The surface this nanobody covers on Gem-associated protein 6, from ray-finned fish (Actinopteri), is made of several strands and a neighbouring stretch of helix and loop, with both nonpolar and charged side chains.

The target's sequence: MNEWREKKPQEWRRYVNNEVKVTAHEKQECQGWVFTVDPVSASVVLVNFQDTGRTCVTVVMGHAVEAVEILKEGGPEMEERLSSLFMPTGHHGLTKQELQHRKDSLRVWLEKNRIPVVEEGETLRVAGVLSVDPPYGPQDCSSSNEIILSRVQSLVQNNPVKM

The starting nanobody: QVQLQESGGGLVQAGGSLRLSCAASGRTSSLNLMGWFRQAPGKEREFVATISLNRDIEYYTDSVKGRFTISRDNAKNTVYLQMNSLKPDDTAVYYCAALGRRRAGLLLGGNADYWGQGTQVTVSS

Predicted structure:
């Protein structure tokens, strides 16, 4: 019986951003701040911040979890620290407003060049075959079509609007 | 597209060491995370280790921590798994996997964008 895996996603969310002790099979114990619980496997991702500045990450597989005990509730500073740990490289040092401005600028530029653009959350889908992710530079374009990729990367690089 | 090619598998005695390599080719600048998974006969594929290509972060499943080390050489677009103190329970097909920069979350298996074809590691007693 694995009560941990049977929890609803909202029940797992109450553990996020808190320091916990995870008891696993054979009474093995792991302690750390919960970054997330994987909704498919119920695996617990624990973060420990070392005095050296190094961040240690441990994954306890959901099928191995026997108990999870909250030791300490995290505050807003810990929540922000955790939320930034695994952000893709392009999000560093930019505010939400700066990223939104870059997204809007690129959309306008591409549409001015007669290329259709659709917003899918934070991603711009370009010409139906190419995606552009934050921070919306040429290196943030992805497509399986290398010819289209090269053309759009050049166009993105030539956007006259600077940040 | 990205292609992943594993190498370095083989037969080794318990207590021995092996180093796996995964070379990425194609649009490798689109990648954020690369890692290793393994599947023993009759078992589910399981997470082993992941490294960020863009940050100084790596993480491991608890059963290999202290024995396995993941590393990267970004100039060669290659990720390595150094496996020390091998046990018969480590016998499996080892798969390289990758997650793109567009994907939120961690590389834990079900969300991988790209997979290699696998390399066999066999640890004899």
């Amino acid at each position: 019986m694995n009560e941990w895996r049977e929890k609803k996603p909202q029940e797992w969310r109450r553990y996020v951003n808190n320091e916990v002790k995870v008891t696993a099979h054979e009474k093995q114990e792991c302690q750390g701040w919960v970054f997330t619980v994987d909704p498919v496997s119920a695996s617990v991702v624990l973060v420990n911040f070392q005095d050296t500045g190094r961040t240690c990450v441990t994954v306890v597989m959901g099928h191995a979890v026997e108990a999870v005990e909250i030791l300490k509730e995290g505050g807003p500073e810990m929540e922000e620290r955790l939320s930034s740990l695994f952000m893709p490289t392009g999000h560093h040092g930019l505010t939400k407003q700066e990223l939104q401005h870059r997204k809007d600028s690129l959309r306008v530029w591409l549409e001015k060049n007669r290329i259709p653009v659709v917003e899918e959350g934070e991603t711009l889908r370009v010409a139906g075959v190419l995606s552009v992710d934050p921070p919306y530079g040429p290196q943030d374009c992805s497509s399986s079509n290398e010819i289209i990729l090269s053309r759009v990367q050049s166009l993105v690089q030539n956007n006259p609007v600077k940040m | 597209q990205v292609q992943l090619q594993e190498s370095g598998g083989g037969l080794v005695q318990a207590g021995g060491s092996l180093r796996l390599s995964c070379a990425a080719s194609g649009r490798t600048s689109s990648l954020n995370l690369m890692g290793w998974f393994r599947q023993a006969p009759g078992k589910e594929r399981e997470f082993v280790a992941t490294i960020s290509l863009n940050r100084d972060i790596e993480y491991y499943t608890d059963s290999v921590k202290g024995r396995f080390t993941i590393s990267r050489d970004n100039a060669k677009n290659t990720v390595y798994l150094q496996m020390n103190s091998l046990k018969p329970d480590d016998t499996a097909v080892y798969y390289c996997a990758a997650l793109g920069r567009r994907r939120a979350g961690l590389l834990l298996g079900g969300n991988a964008d790209y997979w290699g074809q696998g390399t066999q590691v066999t640890v004899s007693s």

Residues are numbered sequentially along each chain, not by an antibody scheme. Every structure and binding effect described here is a computed prediction, not a measurement. Each design is compared with the baseline, the best design up to that point.

The binder's R55, in CDR2, hydrogen-bonds to the target's H92 and the backbone of S84, L85 and M87, while its L106, in CDR3, packs against the target's F35, V45 and F86. Does R55S with L106I make a better, worse or equivalent binder? A better one, by prediction, and it becomes the baseline. The pose shifts, S55 holds no lasting contact, and I106 keeps the same three partners. The binder's R101 gains the target's P88, while its Y60 loses a backbone hydrogen bond to the target's V59. Isoleucine may suit the nonpolar patch, but neither substitution can be credited alone.

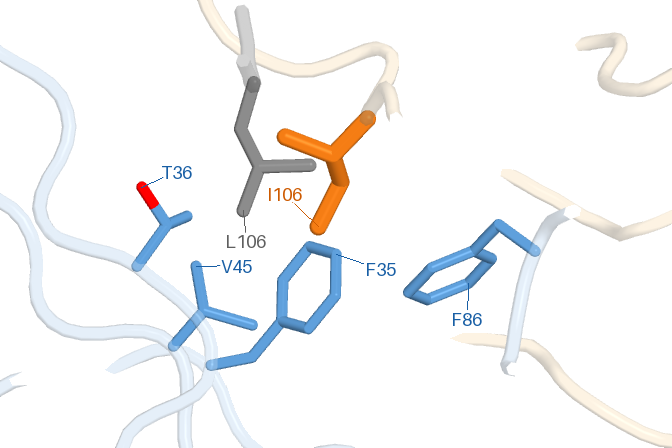
L106I beside target F35, T36, V45 and F86, with the old side chain gray, the new one orange and the target blue. Throughout, dashed lines are the polar contacts of just the one model drawn; only those that persist from model to model count as bonds in the text.

In CDR2, I57 lies against the target's T55, V57, L85 and F86; in CDR3, R101 rests on the target's P88. Do I57F and R101S together favour binding or disfavour it? They are predicted to disfavour it strongly. No reliable pose emerges. A phenyl ring may crowd the space isoleucine fills, or serine may be too short to replace arginine's packing.

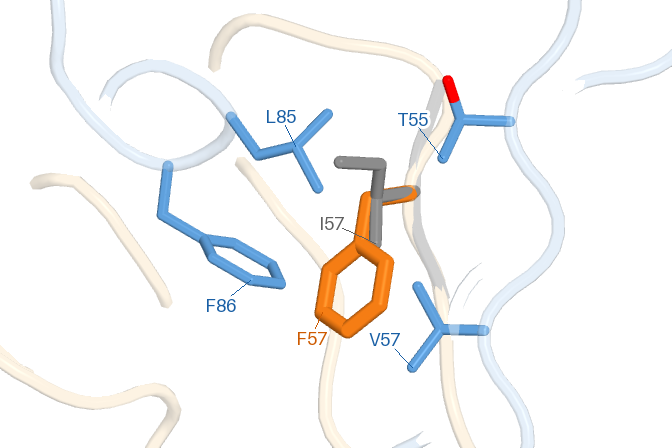
I57F overlaid on the baseline pose, with target T55, V57, L85 and F86.

Imagine a binder that differs from the baseline only by R101P, replacing the CDR3 arginine that leans on the target's P88. How would its affinity compare? Predicted affinity is lower, and the binder cannot be placed with confidence. Proline restricts the backbone, which may not suit the loop in this particular baseline.

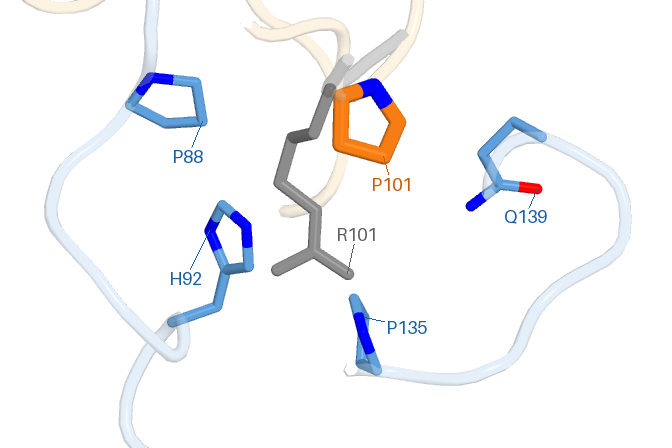
R101P overlaid on the baseline pose, with target P88, H92, P135 and Q139.

G109, in CDR3, just grazes the target's D38. How would you describe the impact of G109L on binding? Negative, according to the prediction. The complex has no dependable pose, so any reason is tentative, but a bulky nonpolar side chain may sit poorly beside the target's aspartate.

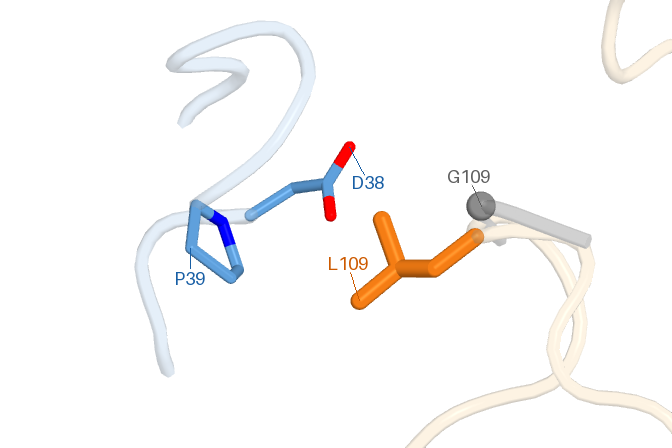
G109L overlaid on the baseline pose, with target D38 and P39.

N32, in CDR1, hydrogen-bonds to the backbone of the target's F86, whereas D56, in CDR2, has no persistent partner. Is N32F with D56E a neutral change? No, it is predicted to be highly detrimental, leaving the pose uncertain. Phenylalanine's side chain cannot make that hydrogen bond, a plausible cause, although the longer acid at position 56 may contribute.

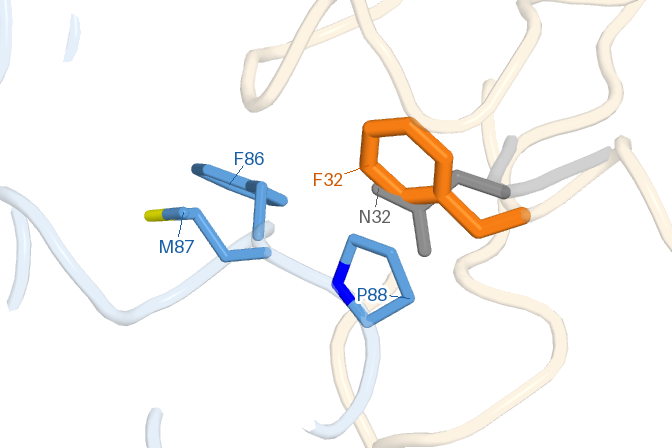
N32F overlaid on the baseline pose, with target F86, M87 and P88.

CDR1's L33 brushes the target's F86, and CDR3's R101 packs against the target's P88. Evaluate L33Y with R101F: better binder, worse binder, or equivalent? A far worse binder is predicted, with no convincing placement. Two aromatic rings may be more than this loop of the target can accommodate, though either alone could be responsible.

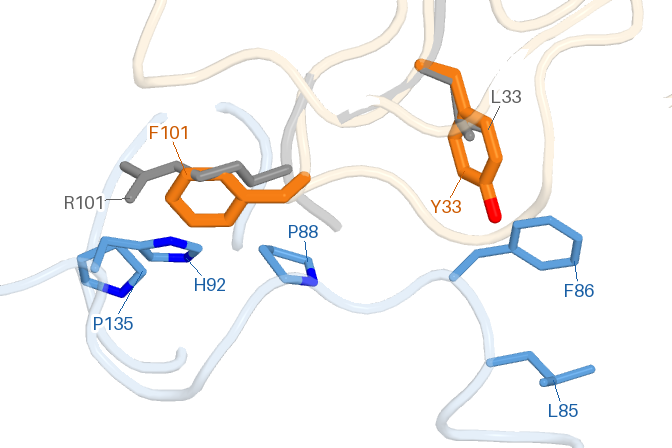
R101F and L33Y overlaid on the baseline pose, with target L85, F86, P88, H92 and P135.

The binder's N32 bonds to the backbone of the target's F86, and its I106 sits among the target's F35, V45 and F86. Does N32R with I106L help binding or hinder it? It is predicted to hinder it greatly, and no trustworthy pose results. Leucine made those same contacts in the starting design, so suspicion leans toward arginine, which may be too long for asparagine's hydrogen bond. The pairing leaves that unproven.

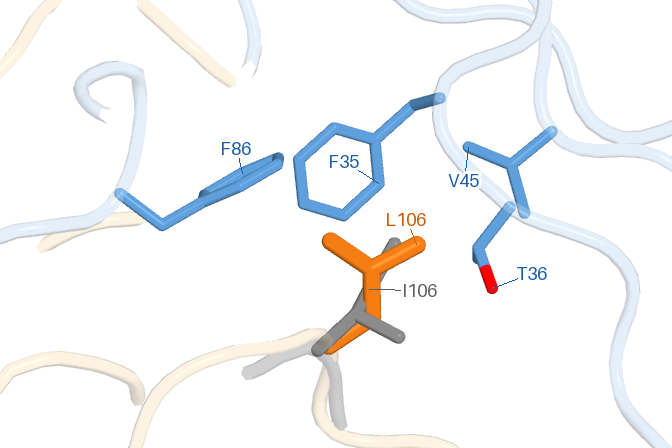
I106L overlaid on the baseline pose, with target F35, T36, V45 and F86.

Suppose the only difference is R102K, at a CDR3 arginine in faint contact with the target's P88. How would affinity compare? It is computed to be roughly unchanged, so the baseline stays. K102 packs against the target's D133, and the binder's N54 reaches the target's T89. Both side chains are long and positive, which probably makes them interchangeable here.

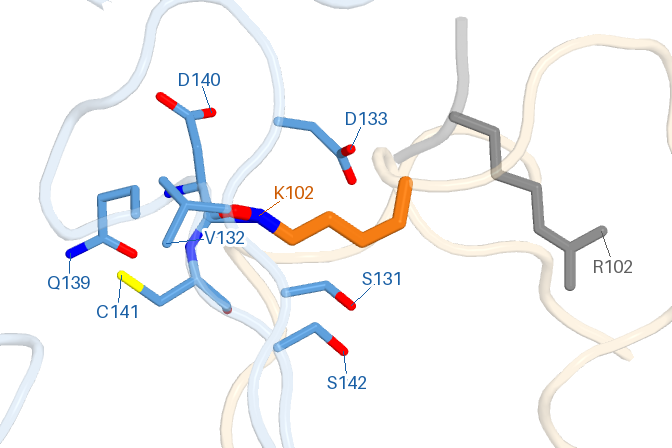
R102K, with the old binder overlaid on the new pose, near target D133, Q139 and D140.

A104, in CDR3, makes only glancing contact with the target's M87. What impact would A104G have? A positive one is predicted, and this design becomes the baseline. The pose moves, bringing G104 lightly against the target's F35 and S83. The binder's R103 gains a salt bridge to the target's E80 and a hydrogen bond to S83, and its N54 meets the target's P88, although its N32 loses the bond to the target's F86. Removing the methyl group probably lets CDR3 settle against the helix.

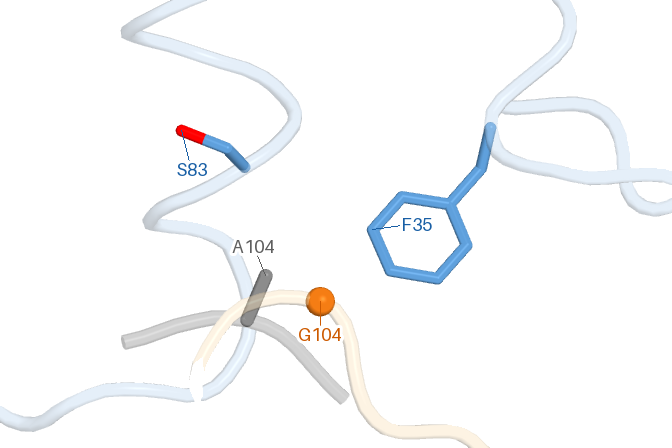
A104G beside target F35 and S83.

Now CDR2's N54 packs on the target's P88, while CDR3's R101 only skims the target's P88, Q139 and D140. Is N54G with R101P neutral for binding? No, it is predicted to be beneficial, and both are carried forward. In a shifted pose, G54 has no stable contact and P101 lies against the target's M87 and P88. The binder's N32 regains its hydrogen bond and, along with S52, packs on the target's F86; the binder's Y59 loses that ring, and its I106 loses the target's T36. Proline alone was unfavourable earlier, so the glycines at binder positions 54 and 104 may be what lets it fit.

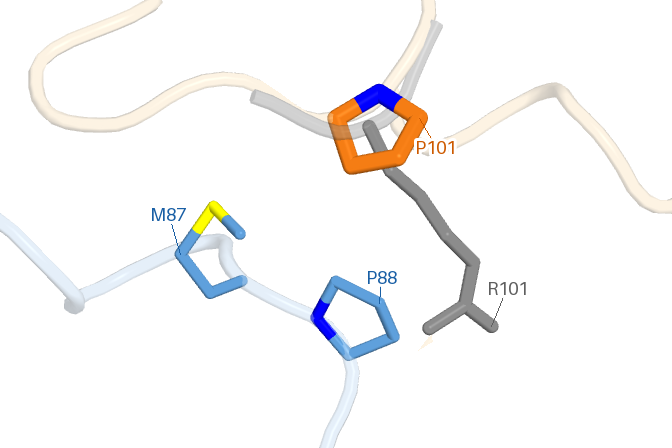
R101P, with the old binder overlaid on the new pose, beside target M87 and P88.

The binder's S55 has no regular partner, and its G109 is in marginal contact with the target's D38. Is a design with S55R and G109D better, worse or equivalent? Far worse, by prediction. The pose shifts, R55 hydrogen-bonds to the backbone of the target's L85 and M87, and D109 makes a backbone hydrogen bond with the target's D38 and packs on V40. The binder's N32 trades packing on the target's F86 for P88, while its Y59 regains F86. Placing two acids together may be costly, but the contacts do not explain so large a drop.

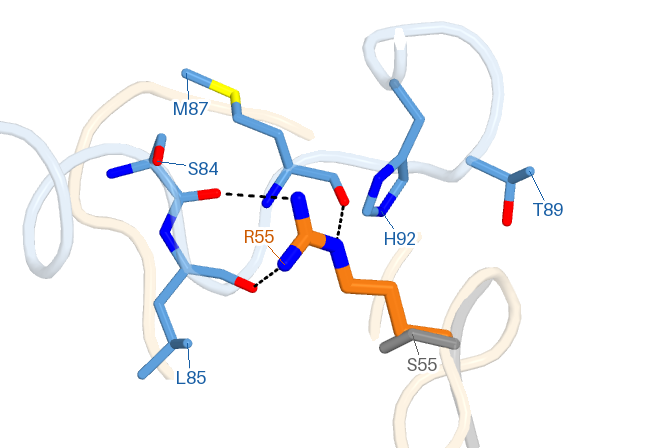
S55R, with the old binder overlaid on the new pose, beside target S84, L85, M87, T89 and H92.

S52, in CDR2, rests against the target's F86. Does S52A favour binding or disfavour it? Neither, the prediction suggests, and serine is retained. Alanine touches the same ring, so the hydroxyl appears dispensable.

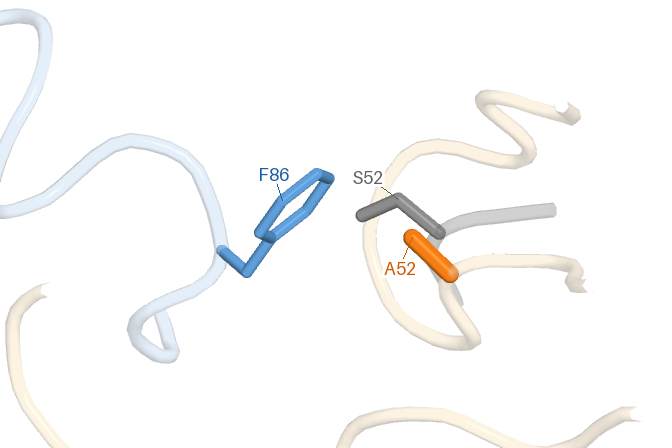
S52A beside target F86.

Imagine S52A together with G109D, changing the binder's serine on the target's F86 and its glycine at the edge of the target's D38. How would affinity compare? It is expected to be about the same, and the baseline stands. A52 keeps its contact, while D109 packs on the target's D38 and V40. Since S52A alone was neutral, the extra packing may offset repulsion between the two aspartates.

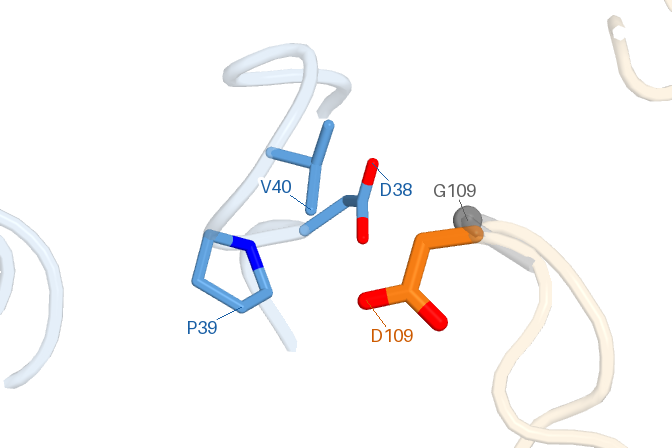
G109D beside target D38, P39 and V40.

G26, in CDR1, makes no sustained contact with the target. How would you describe the impact of G26I? Strongly negative, as modelled. I26 also stays clear of the target, yet the pose changes. The binder's N32 and S52 lose their hold on the target's F86, while its F47, Y59 and K65 pick up the target's V59, F86 and T58, respectively. The effect seems indirect: glycine may allow a CDR1 backbone shape that branched isoleucine resists.

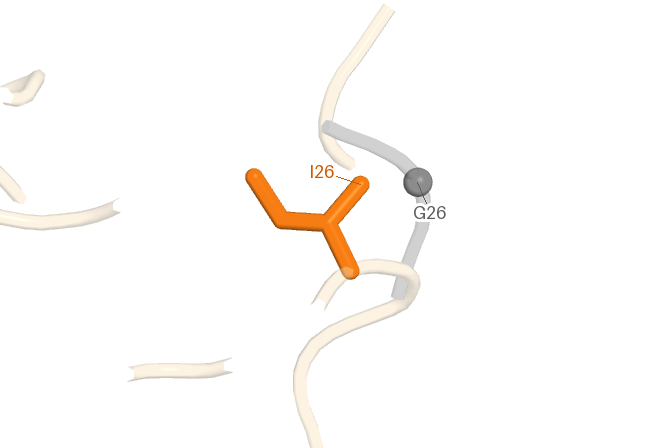
G26I, with the old binder overlaid on the new pose and no target residue near enough to draw.

CDR2's E58 lightly touches the target's V57, as CDR3's G109 does the target's D38. Is E58D with G109D a neutral change? No, it is predicted to be very damaging, and no pose is well supported. Charge repulsion from the target's D38 could contribute, but D109 was tolerated alongside S52A, so the combination probably matters.

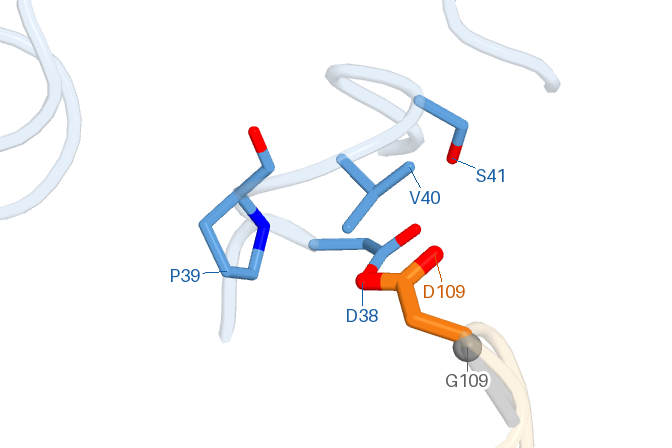
G109D overlaid on the baseline pose, with target D38, P39, V40 and S41.

In CDR2, S55 remains without a steady partner and E58 grazes the target's V57. Evaluate S55R with E58D: better, worse or equivalent? The predicted binder is better and becomes the baseline. R55 brushes the target's L85, F86, M87 and T89, and D58 keeps the light contact with the target's V57. The binder's D56 gains a salt bridge to the target's R54, perhaps the source of the benefit, while its N32 loses packing on the target's F86. Each substitution fared badly when paired with G109D, which suggests that D109 was a liability in those designs.

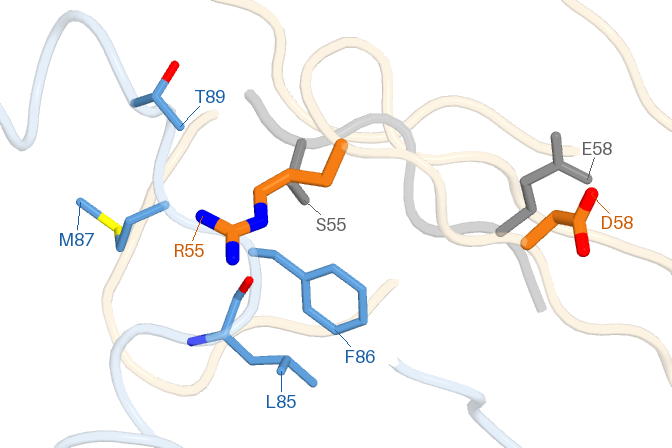
S55R and E58D with target L85, F86, M87 and T89.

The binder's L33 packs against the target's F86, and its I106 against the target's F35, V45 and F86. Do L33I and I106A together favour binding or disfavour it? They are predicted to disfavour it heavily, with no credible pose, and are not kept. Alanine probably leaves a gap in the nonpolar patch, though altered branching at position 33 could also disturb the fit.

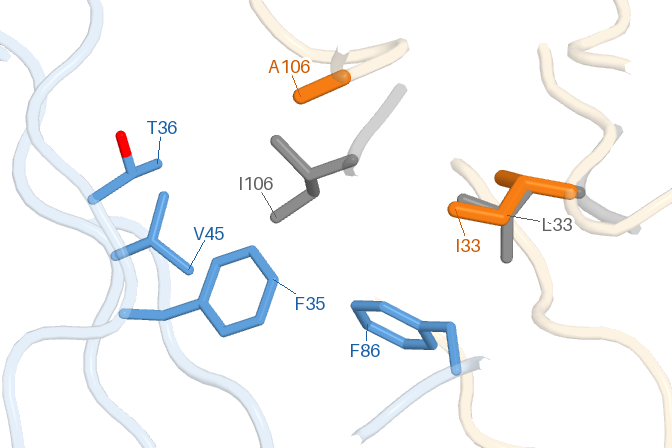
I106A and L33I overlaid on the baseline pose, with target F35, T36, V45 and F86.

The best design overall is the one produced by S55R with E58D. It differs from the start by N54G, E58D, R101P, A104G and L106I, with position 55 back to arginine. It is predicted to bind far better than the starting nanobody, through a confidently modelled interface.

Its sequence: QVQLQESGGGLVQAGGSLRLSCAASGRTSSLNLMGWFRQAPGKEREFVATISLGRDIDYYTDSVKGRFTISRDNAKNTVYLQMNSLKPDDTAVYYCAALGPRRGGILLGGNADYWGQGTQVTVSS

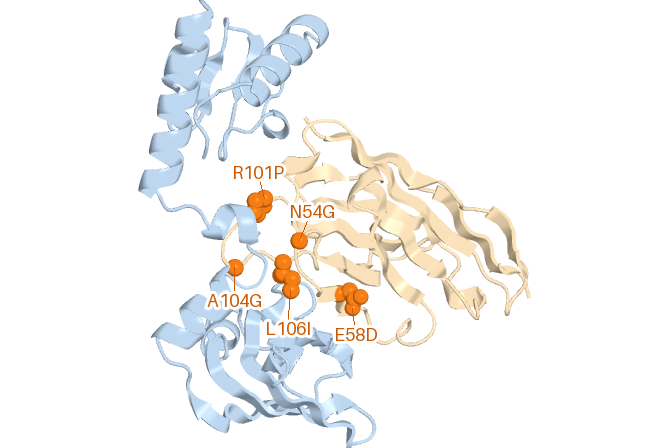
The final complex, with the target pale blue, the binder pale orange and side chains that differ from the start as orange spheres.

The predictions favour a binder that surrounds the target's F86 and the neighbouring strands with fitted, mostly nonpolar side chains. Binder L33, I57, Y59 and I106 all meet that ring. I106 also covers the target's F35 and V45, I57 and Y59 share the target's V57, and L108 lies against the target's D38 and V59. Asparagine at binder position 32 bonds to the backbone of the target's F86. In CDR3, P101 covers the target's M87 and P88, though proline was favourable only with glycines at 54 and 104, and G104 pairs backbone to backbone with the target's S83. Complementary charges line the rim: binder R27, D56 and R103 form salt bridges with target D133, R54 and E80, respectively.

Alanine at binder position 52 and lysine at 102 appear tolerated. The predictions argue against isoleucine in place of G26, and against leucine or, in most combinations, aspartate in place of G109. With less certainty, because these changes came in pairs, they also discourage larger side chains at 32, 33 and 57 and a small one at 106.